The target is a condensation domain-containing protein from Streptomyces.

Target sequence: MVSETPPDDYRLLVPRDWFRIDLCQDRWRPQLKLYADRRAAAHRMPSATRAELWKALRNVTEAGVAKGALEIYLRADTAESAVTPVSLLVSLMATGELPDGGADSLAELLAGRHPAATVTRPEHPAGPAVLVTTAESLDLYVEIPGRRGFLHLSFRIPVSGSTGPMGELCRAIGDSLRWSRT

Starting nanobody, numbered sequentially along its chain: DVQLVESGGGLVHPGGSLRLSCAASGRRFSIFAMGWFRQAPGKDREFVAAIFLLVGRTYYADSVQGRFTISRDNDKNSVYLQMNSLKPEDTAVYYCAALVLSEYPRIEENYDYWGRGTQVTVSS

Computed backbone of the complex, before any changes:
Amino acid sequence: MVSETPPDDYRLLVPRDWFRIDLCQDRWRPQLKLYADRRAAAHRMPSATRAELWKALRNVTEAGVAKGALEIYLRADTAESAVTPVSLLVSLMATGELPDGGADSLAELLAGRHPAATVTRPEHPAGPAVLVTTAESLDLYVEIPGRRGFLHLSFRIPVSGSTGPMGELCRAIGDSLRWSRT
Amino acid sequence: DVQLVESGGGLVHPGGSLRLSCAASGRRFSIFAMGWFRQAPGKDREFVAAIFLLVGRTYYADSVQGRFTISRDNDKNSVYLQMNSLKPEDTAVYYCAALVLSEYPRIEENYDYWGRGTQVTVSS
Repeated sequence: MVSETPPDDYRLLVPRDWFRIDLCQDRWRPQLKLYADRRAAAHRMPSATRAELWKALRNVTEAGVAKGALEIYLRADTAESAVTPVSLLVSLMATGELPDGGADSLAELLAGRHPAATVTRPEHPAGPAVLVTTAESLDLYVEIPGRRGFLHLSFRIPVSGSTGPMGELCRAIGDSLRWSRT
Repeated sequence: DVQLVESGGGLVHPGGSLRLSCAASGRRFSIFAMGWFRQAPGKDREFVAAIFLLVGRTYYADSVQGRFTISRDNDKNSVYLQMNSLKPEDTAVYYCAALVLSEYPRIEENYDYWGRGTQVTVSS
């Protein structure tokens, strides 16, 4: 039985080689720029490629921040030629227009909105969950105990994709989600 | 609807502390975040701090970072603002606000419900 007591926070086991940015802090842009610059230097990127990397990272992160995203993690893809990193964006999702605010209703909504995606209801230790999978993305939604809302883990795996070893790592990170109390 | 009642304001010397409280009543289970804003005489209302009610993550304005702490008590449907190391520049009416959609908590226009405010005066 899922606990009805609301948690204070969540925990994820994200490997140390992922770069974390706390989006609740006002100065997340310099941290993202630092990551982008380090990655560009490590791969000796041409200036046009560096600009595209920065634009892509900034756009994803700004869109997340506008919707109340909490944190983002970034990691080099396993494909050595890949310029674009793998990303995890962690967000809260209010249940707004969902009839019962639960995972079954969410799964139906997402299946309707994304007919090309695979929508499933996996077992999850942290509670009722929905997983949306495309070739290049994984989106895990887990109900927050005692609240009308979900934690949303949005993985983007643009080069190596969701079905290979990086996808397996992302699934393992999502499976590590646990609620915590202080 | 949601009703918000602030308390804990008052007069304090520079360097002092105050703790503001905001009690939410009504249909609070739809609240995504709660925050504090303040308005000094003749100035625009400005963001101070916010906390997500679904999880305990927090936001602070640069001017209060390290001095103010926002917290919540879900059992009492309340949020608190602990204000330490108060400065004359902190003098303002402090407003509690509630945000019901998944939106950025620093933006005043995103908040749906507002309290009546409580006066904080920091004076030597």

Every structure and effect described here comes from computer prediction, and none has been measured.

The first candidate carries V55Y, in CDR2, where the valine rests against target D9 and L92. Put simply, V55Y is predicted to make this binder stick far less tightly than the starting design, which remains the reference. No reliable placement emerges, possibly because tyrosine is too bulky for the site.

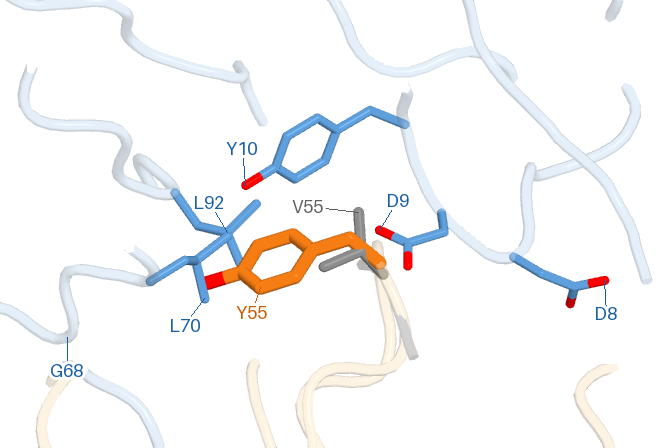
V55Y overlaid on the earlier pose near target D9 and L92, with the old side chain gray, the new one orange and target residues blue. The close-ups each come from a single predicted structure, whose polar contacts are dashed; the text follows the consensus of the predictions, so the two can differ.

Next comes R57Q+Y104V. In CDR2, R57 forms a salt bridge with target D9 and touches Y10 and L70, close to the like-charged R20. In CDR3, Y104 contacts target V65 and A66, with a backbone hydrogen bond to A66. This binder should bind much less avidly than the reference. Its position is uncertain, and neither substitution can be blamed individually.

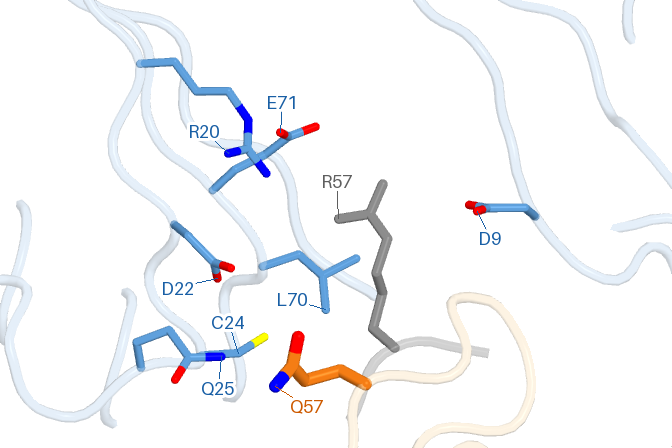
R57Q with target D9, R20 and L70.

Consider R57N, which changes only the arginine paired with target D9. It greatly hurts predicted binding. The complex is not modelled reliably, but a short, neutral asparagine would give up both the salt bridge and the reach toward target Y10 and L70.

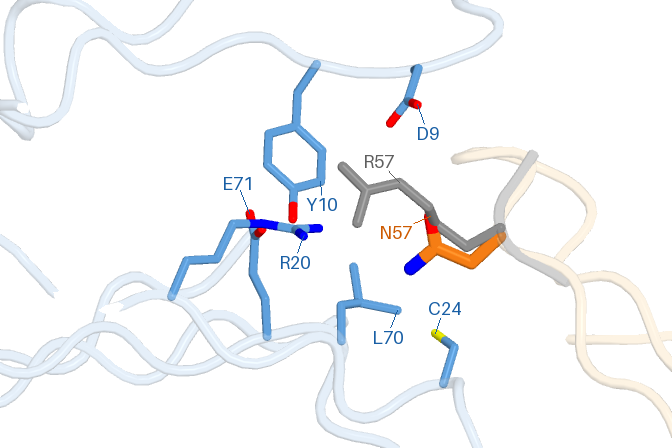
R57N overlaid on the earlier pose near target D9, Y10 and L70.

As for V55I, at the valine touching target D9 and L92, the binder ends up with better predicted binding and becomes the reference. Isoleucine keeps both contacts and adds target I144 and W179, so one extra carbon seems to fill hydrophobic space. The gain comes despite binder F52 losing target G68 and binder R106 losing its salt bridge to D26.

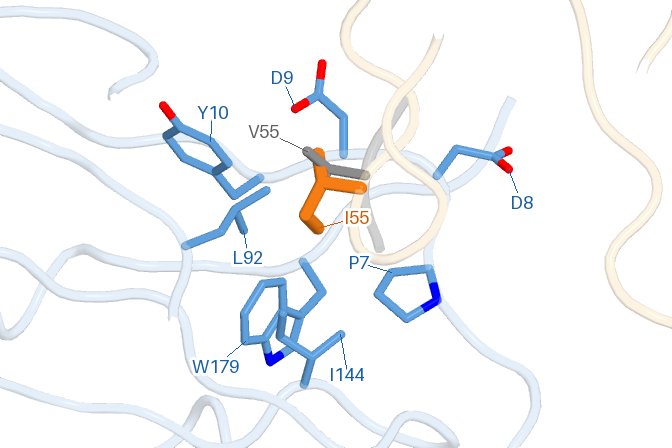
V55I with target D9, L92, I144 and W179.

F52R replaces a CDR2 ring lying against target L70 and L92. When it is introduced, the modelled complex is far weaker. No dependable pose results, plausibly because a charge is poorly accommodated against two leucines.

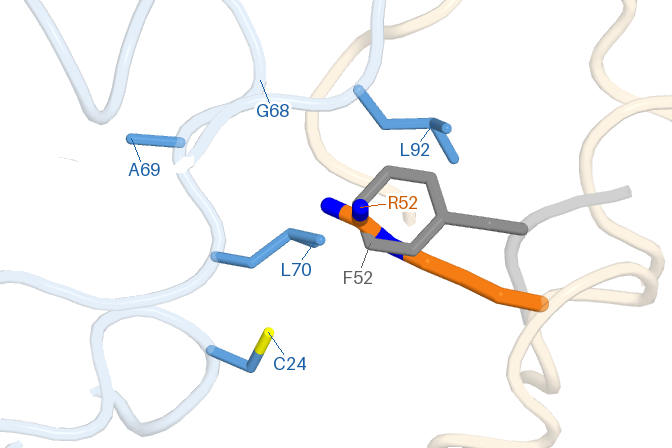
F52R with target L70 and L92.

L54R alters a CDR2 leucine that contacts target L92, R147 and G149. It is expected to make the binder stick much less tightly. The placement becomes unclear; arginine would likely spoil the hydrophobic contact and repel target R147.

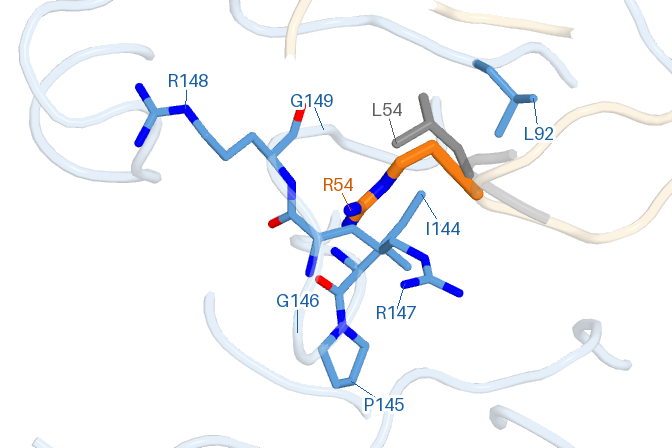
L54R overlaid on the earlier pose near target L92, R147 and G149.

Y104D changes the tyrosine that touches target V65 and A66 and bonds to the A66 backbone. This candidate should bind more avidly than the reference, and replaces it. Aspartate preserves those contacts, so the ring appears dispensable. Nearby, binder R106 regains its salt bridge to target D26, though it no longer lies against that residue, and moves its hydrogen bond from the backbone of C24 to L23. That rearrangement may explain the gain.

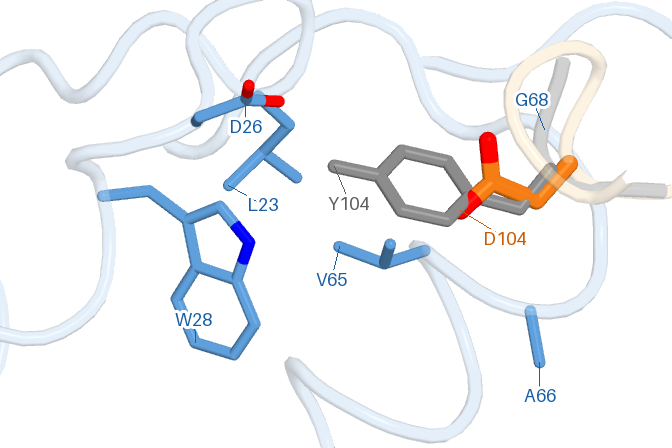
Y104D with target L23, D26, V65 and A66.

Now take R106M, at the CDR3 arginine that holds the target's L23 backbone and D26. It hurts predicted binding severely. Methionine touches D26 but makes neither polar interaction, and binder D104 loses its hold on target A66. A new contact between binder L54 and target I144 apparently cannot compensate.

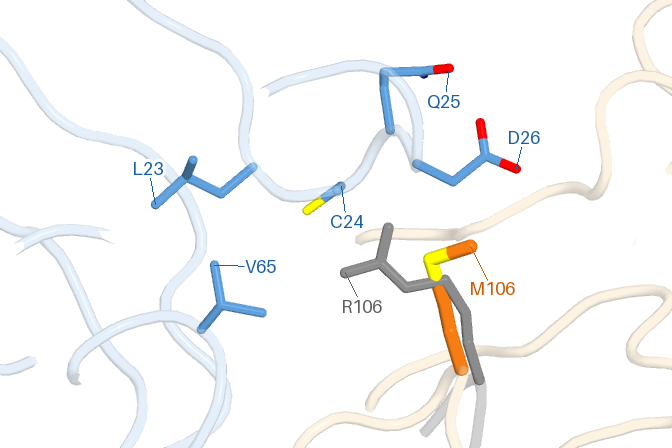
R106M with target L23 and D26.

With R57G, which removes the side chain contacting target D9, Y10 and L70, the binder ends up much worse in predicted binding. It has no trustworthy pose. Glycine removes the clash of charges with target R20, but the salt bridge and packing presumably matter more.

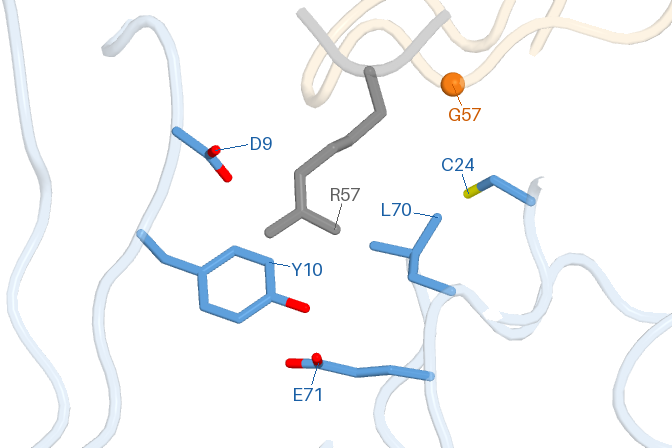
R57G with target D9, Y10 and L70.

I55F+R106Y changes both the isoleucine among target D9, L92, I144 and W179 and the arginine bonded to target L23 and D26. When the pair is introduced, the computed complex is far weaker. Its geometry is uncertain, and crowding at position 55, lost charge at 106, or both could be responsible.

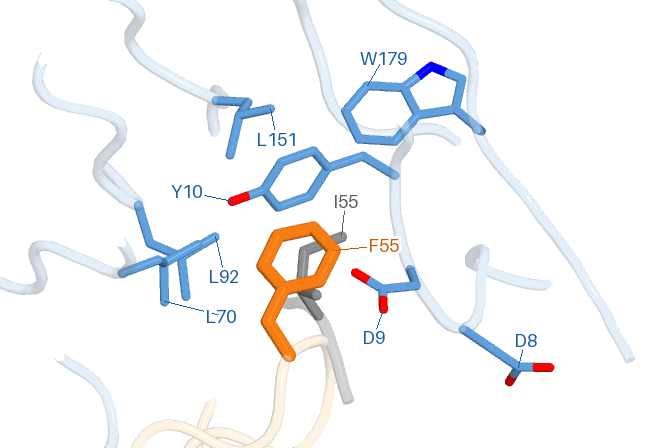
I55F with target D9, L92 and W179.

R106K swaps the partner of target L23 and D26 for another basic residue. Put simply, the binder is predicted to stick far less tightly. Lysine only grazes target D26 and V65. Charge alone seems insufficient, and arginine's broad guanidinium group may be needed to engage both partners.

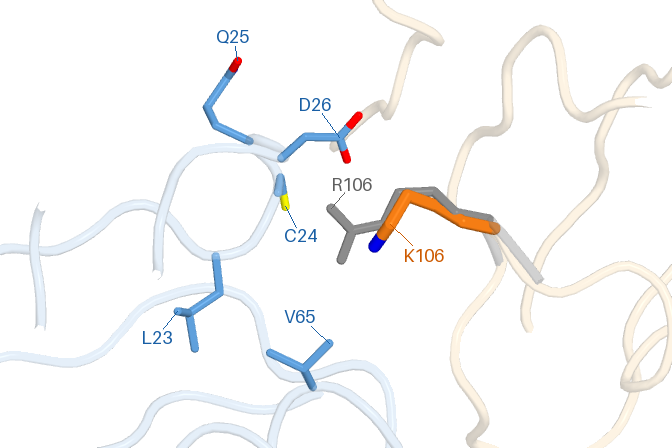
R106K with target L23, D26 and V65.

E103F sits in CDR3, where the glutamate only skims target A66, K67 and G68. This binder should bind about as avidly as the reference, which is retained. Phenylalanine skims the same residues, suggesting that this side chain contributes little.

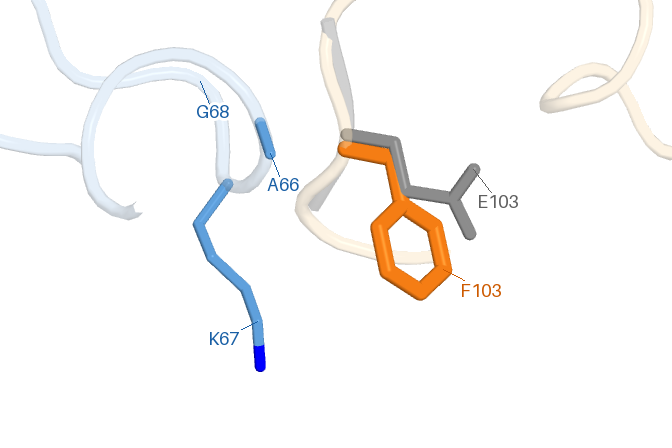
E103F with target A66, K67 and G68.

Turn to S102E, at a CDR3 serine hydrogen-bonded to the backbone of target A94. It sharply reduces predicted binding. Yet glutamate keeps the bond and adds contact with target M93 and A94, while binder F52 regains target G68. These contacts do not explain the loss.

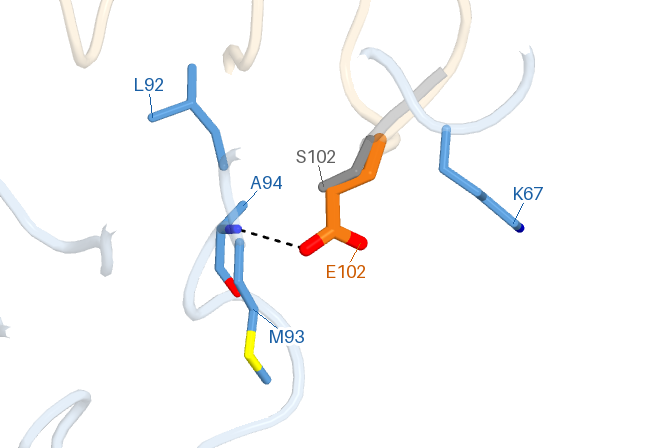
S102E with target M93 and A94.

As for R57H+T58L, it replaces the arginine paired with target D9 and the adjacent threonine, which brushes target C24. Predicted binding ends up far worse, with no settled pose. Losing the arginine would fit the earlier results at position 57, but T58L may also contribute.

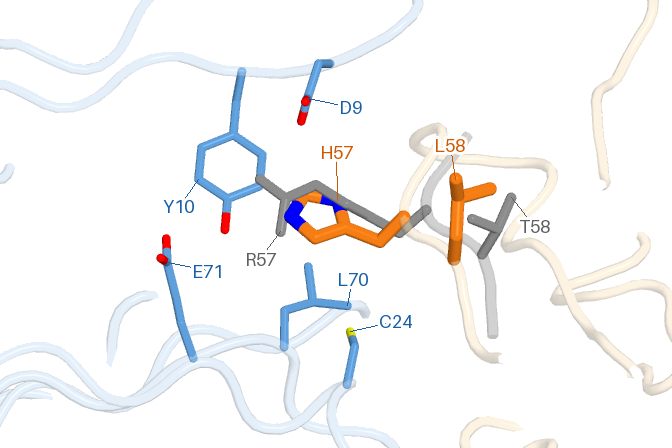
R57H+T58L with target D9, C24 and L70.

When R106N is introduced at the arginine linking target L23 and D26, the modelled complex is much weaker. Asparagine makes no consistent target contact, although binder L54 picks up target I144. It is probably too short to bridge the gap, and it lacks the charge to pair with D26.

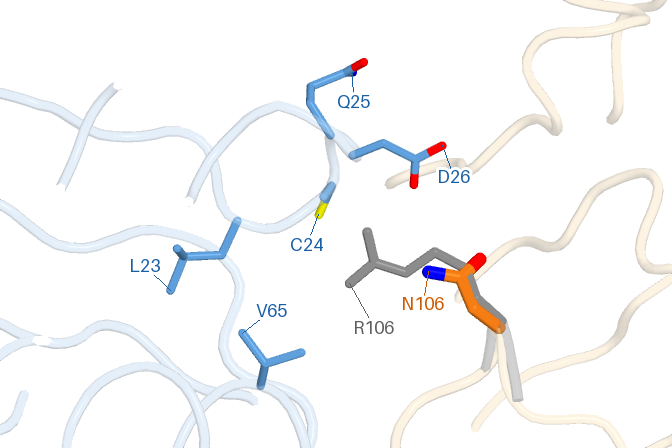
R106N with target L23 and D26.

G56A+S102E combines substitutions at the CDR2 glycine, whose backbone bonds to that of target D8, and the serine bonded to target A94. Together they are predicted to make the binder stick more tightly, and this candidate becomes the reference. A56 keeps its bond and now nestles against D8, while E102 keeps the A94 bond and touches target M93. Binder R72 loses a hydrogen bond to the target's P7 backbone.

Since S102E alone fares badly on the same background, G56A makes the difference here, perhaps by adding contact and stiffening the loop. Whether alanine would help without E102 is untested.

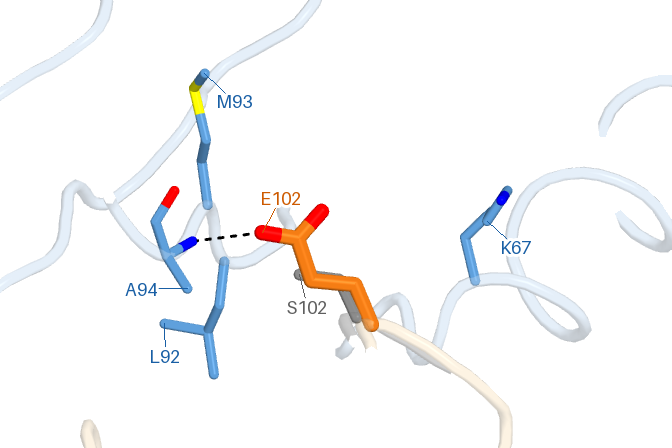
S102E with target M93 and A94.

L53R changes a CDR2 leucine with only glancing contact to target R147. The resulting binder should bind far less avidly than the reference. No reliable pose is found. So slight a contact explains little, though repulsion from R147 or a disturbed loop is possible.

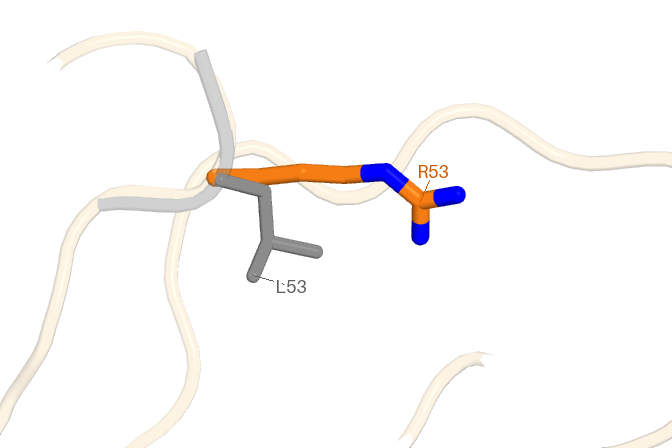
L53R overlaid on the earlier pose, with no target residue close enough to draw.

Consider F29D, in CDR1, where the phenylalanine has no persistent target contact in the reference. It hurts predicted binding. Aspartate touches target R148, and the backbone of binder L53 gains a hydrogen bond to target R147, so the contacts do not account for the decline. The ring may help support the binder's own loop.

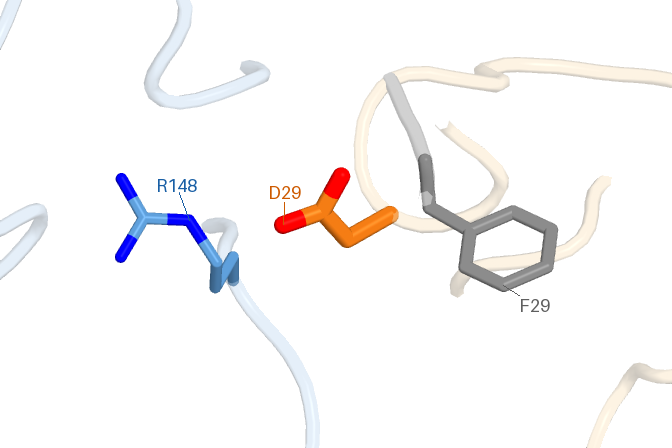
F29D with target R148.

The best design carries V55I+G56A+S102E+Y104D. It is predicted to bind far better than the start, through a confidently modelled interface.

Final sequence: DVQLVESGGGLVHPGGSLRLSCAASGRRFSIFAMGWFRQAPGKDREFVAAIFLLIARTYYADSVQGRFTISRDNDKNSVYLQMNSLKPEDTAVYYCAALVLEEDPRIEENYDYWGRGTQVTVSS

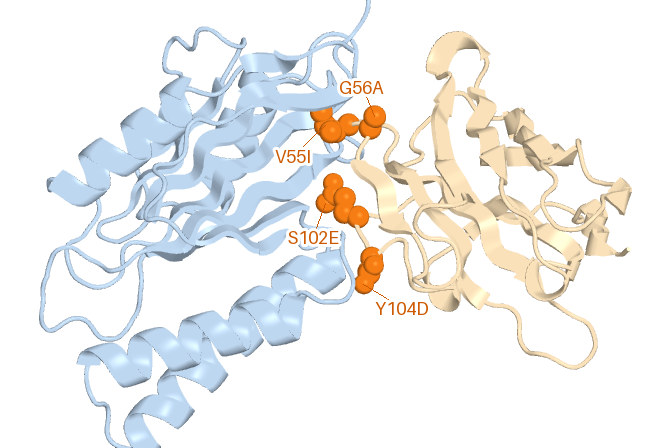
The whole final complex, with the target pale blue, the binder pale orange and side chains that differ from the start as orange spheres.

For this target, the predictions favor a hydrophobic CDR2 around target L92, supported by two arginines. Keep binder F52 and L54 nonpolar, and use isoleucine at 55 to reach toward target I144. Retain R57 for target D9, Y10 and L70, and R106 for target D26 and the L23 backbone. Every candidate replacing either arginine fares far worse, even with lysine at 106.

The modelled interface also uses hydrogen bonds from binder positions 56, 102 and 104 to the backbones of target D8, A94 and A66. Alanine suits 56 when paired with E102, aspartate suits 104, and 103 tolerates either glutamate or phenylalanine. The predictions argue against aromatic rings at 55, arginine at 52, 53 or 54, aspartate at 29, and E102 without A56.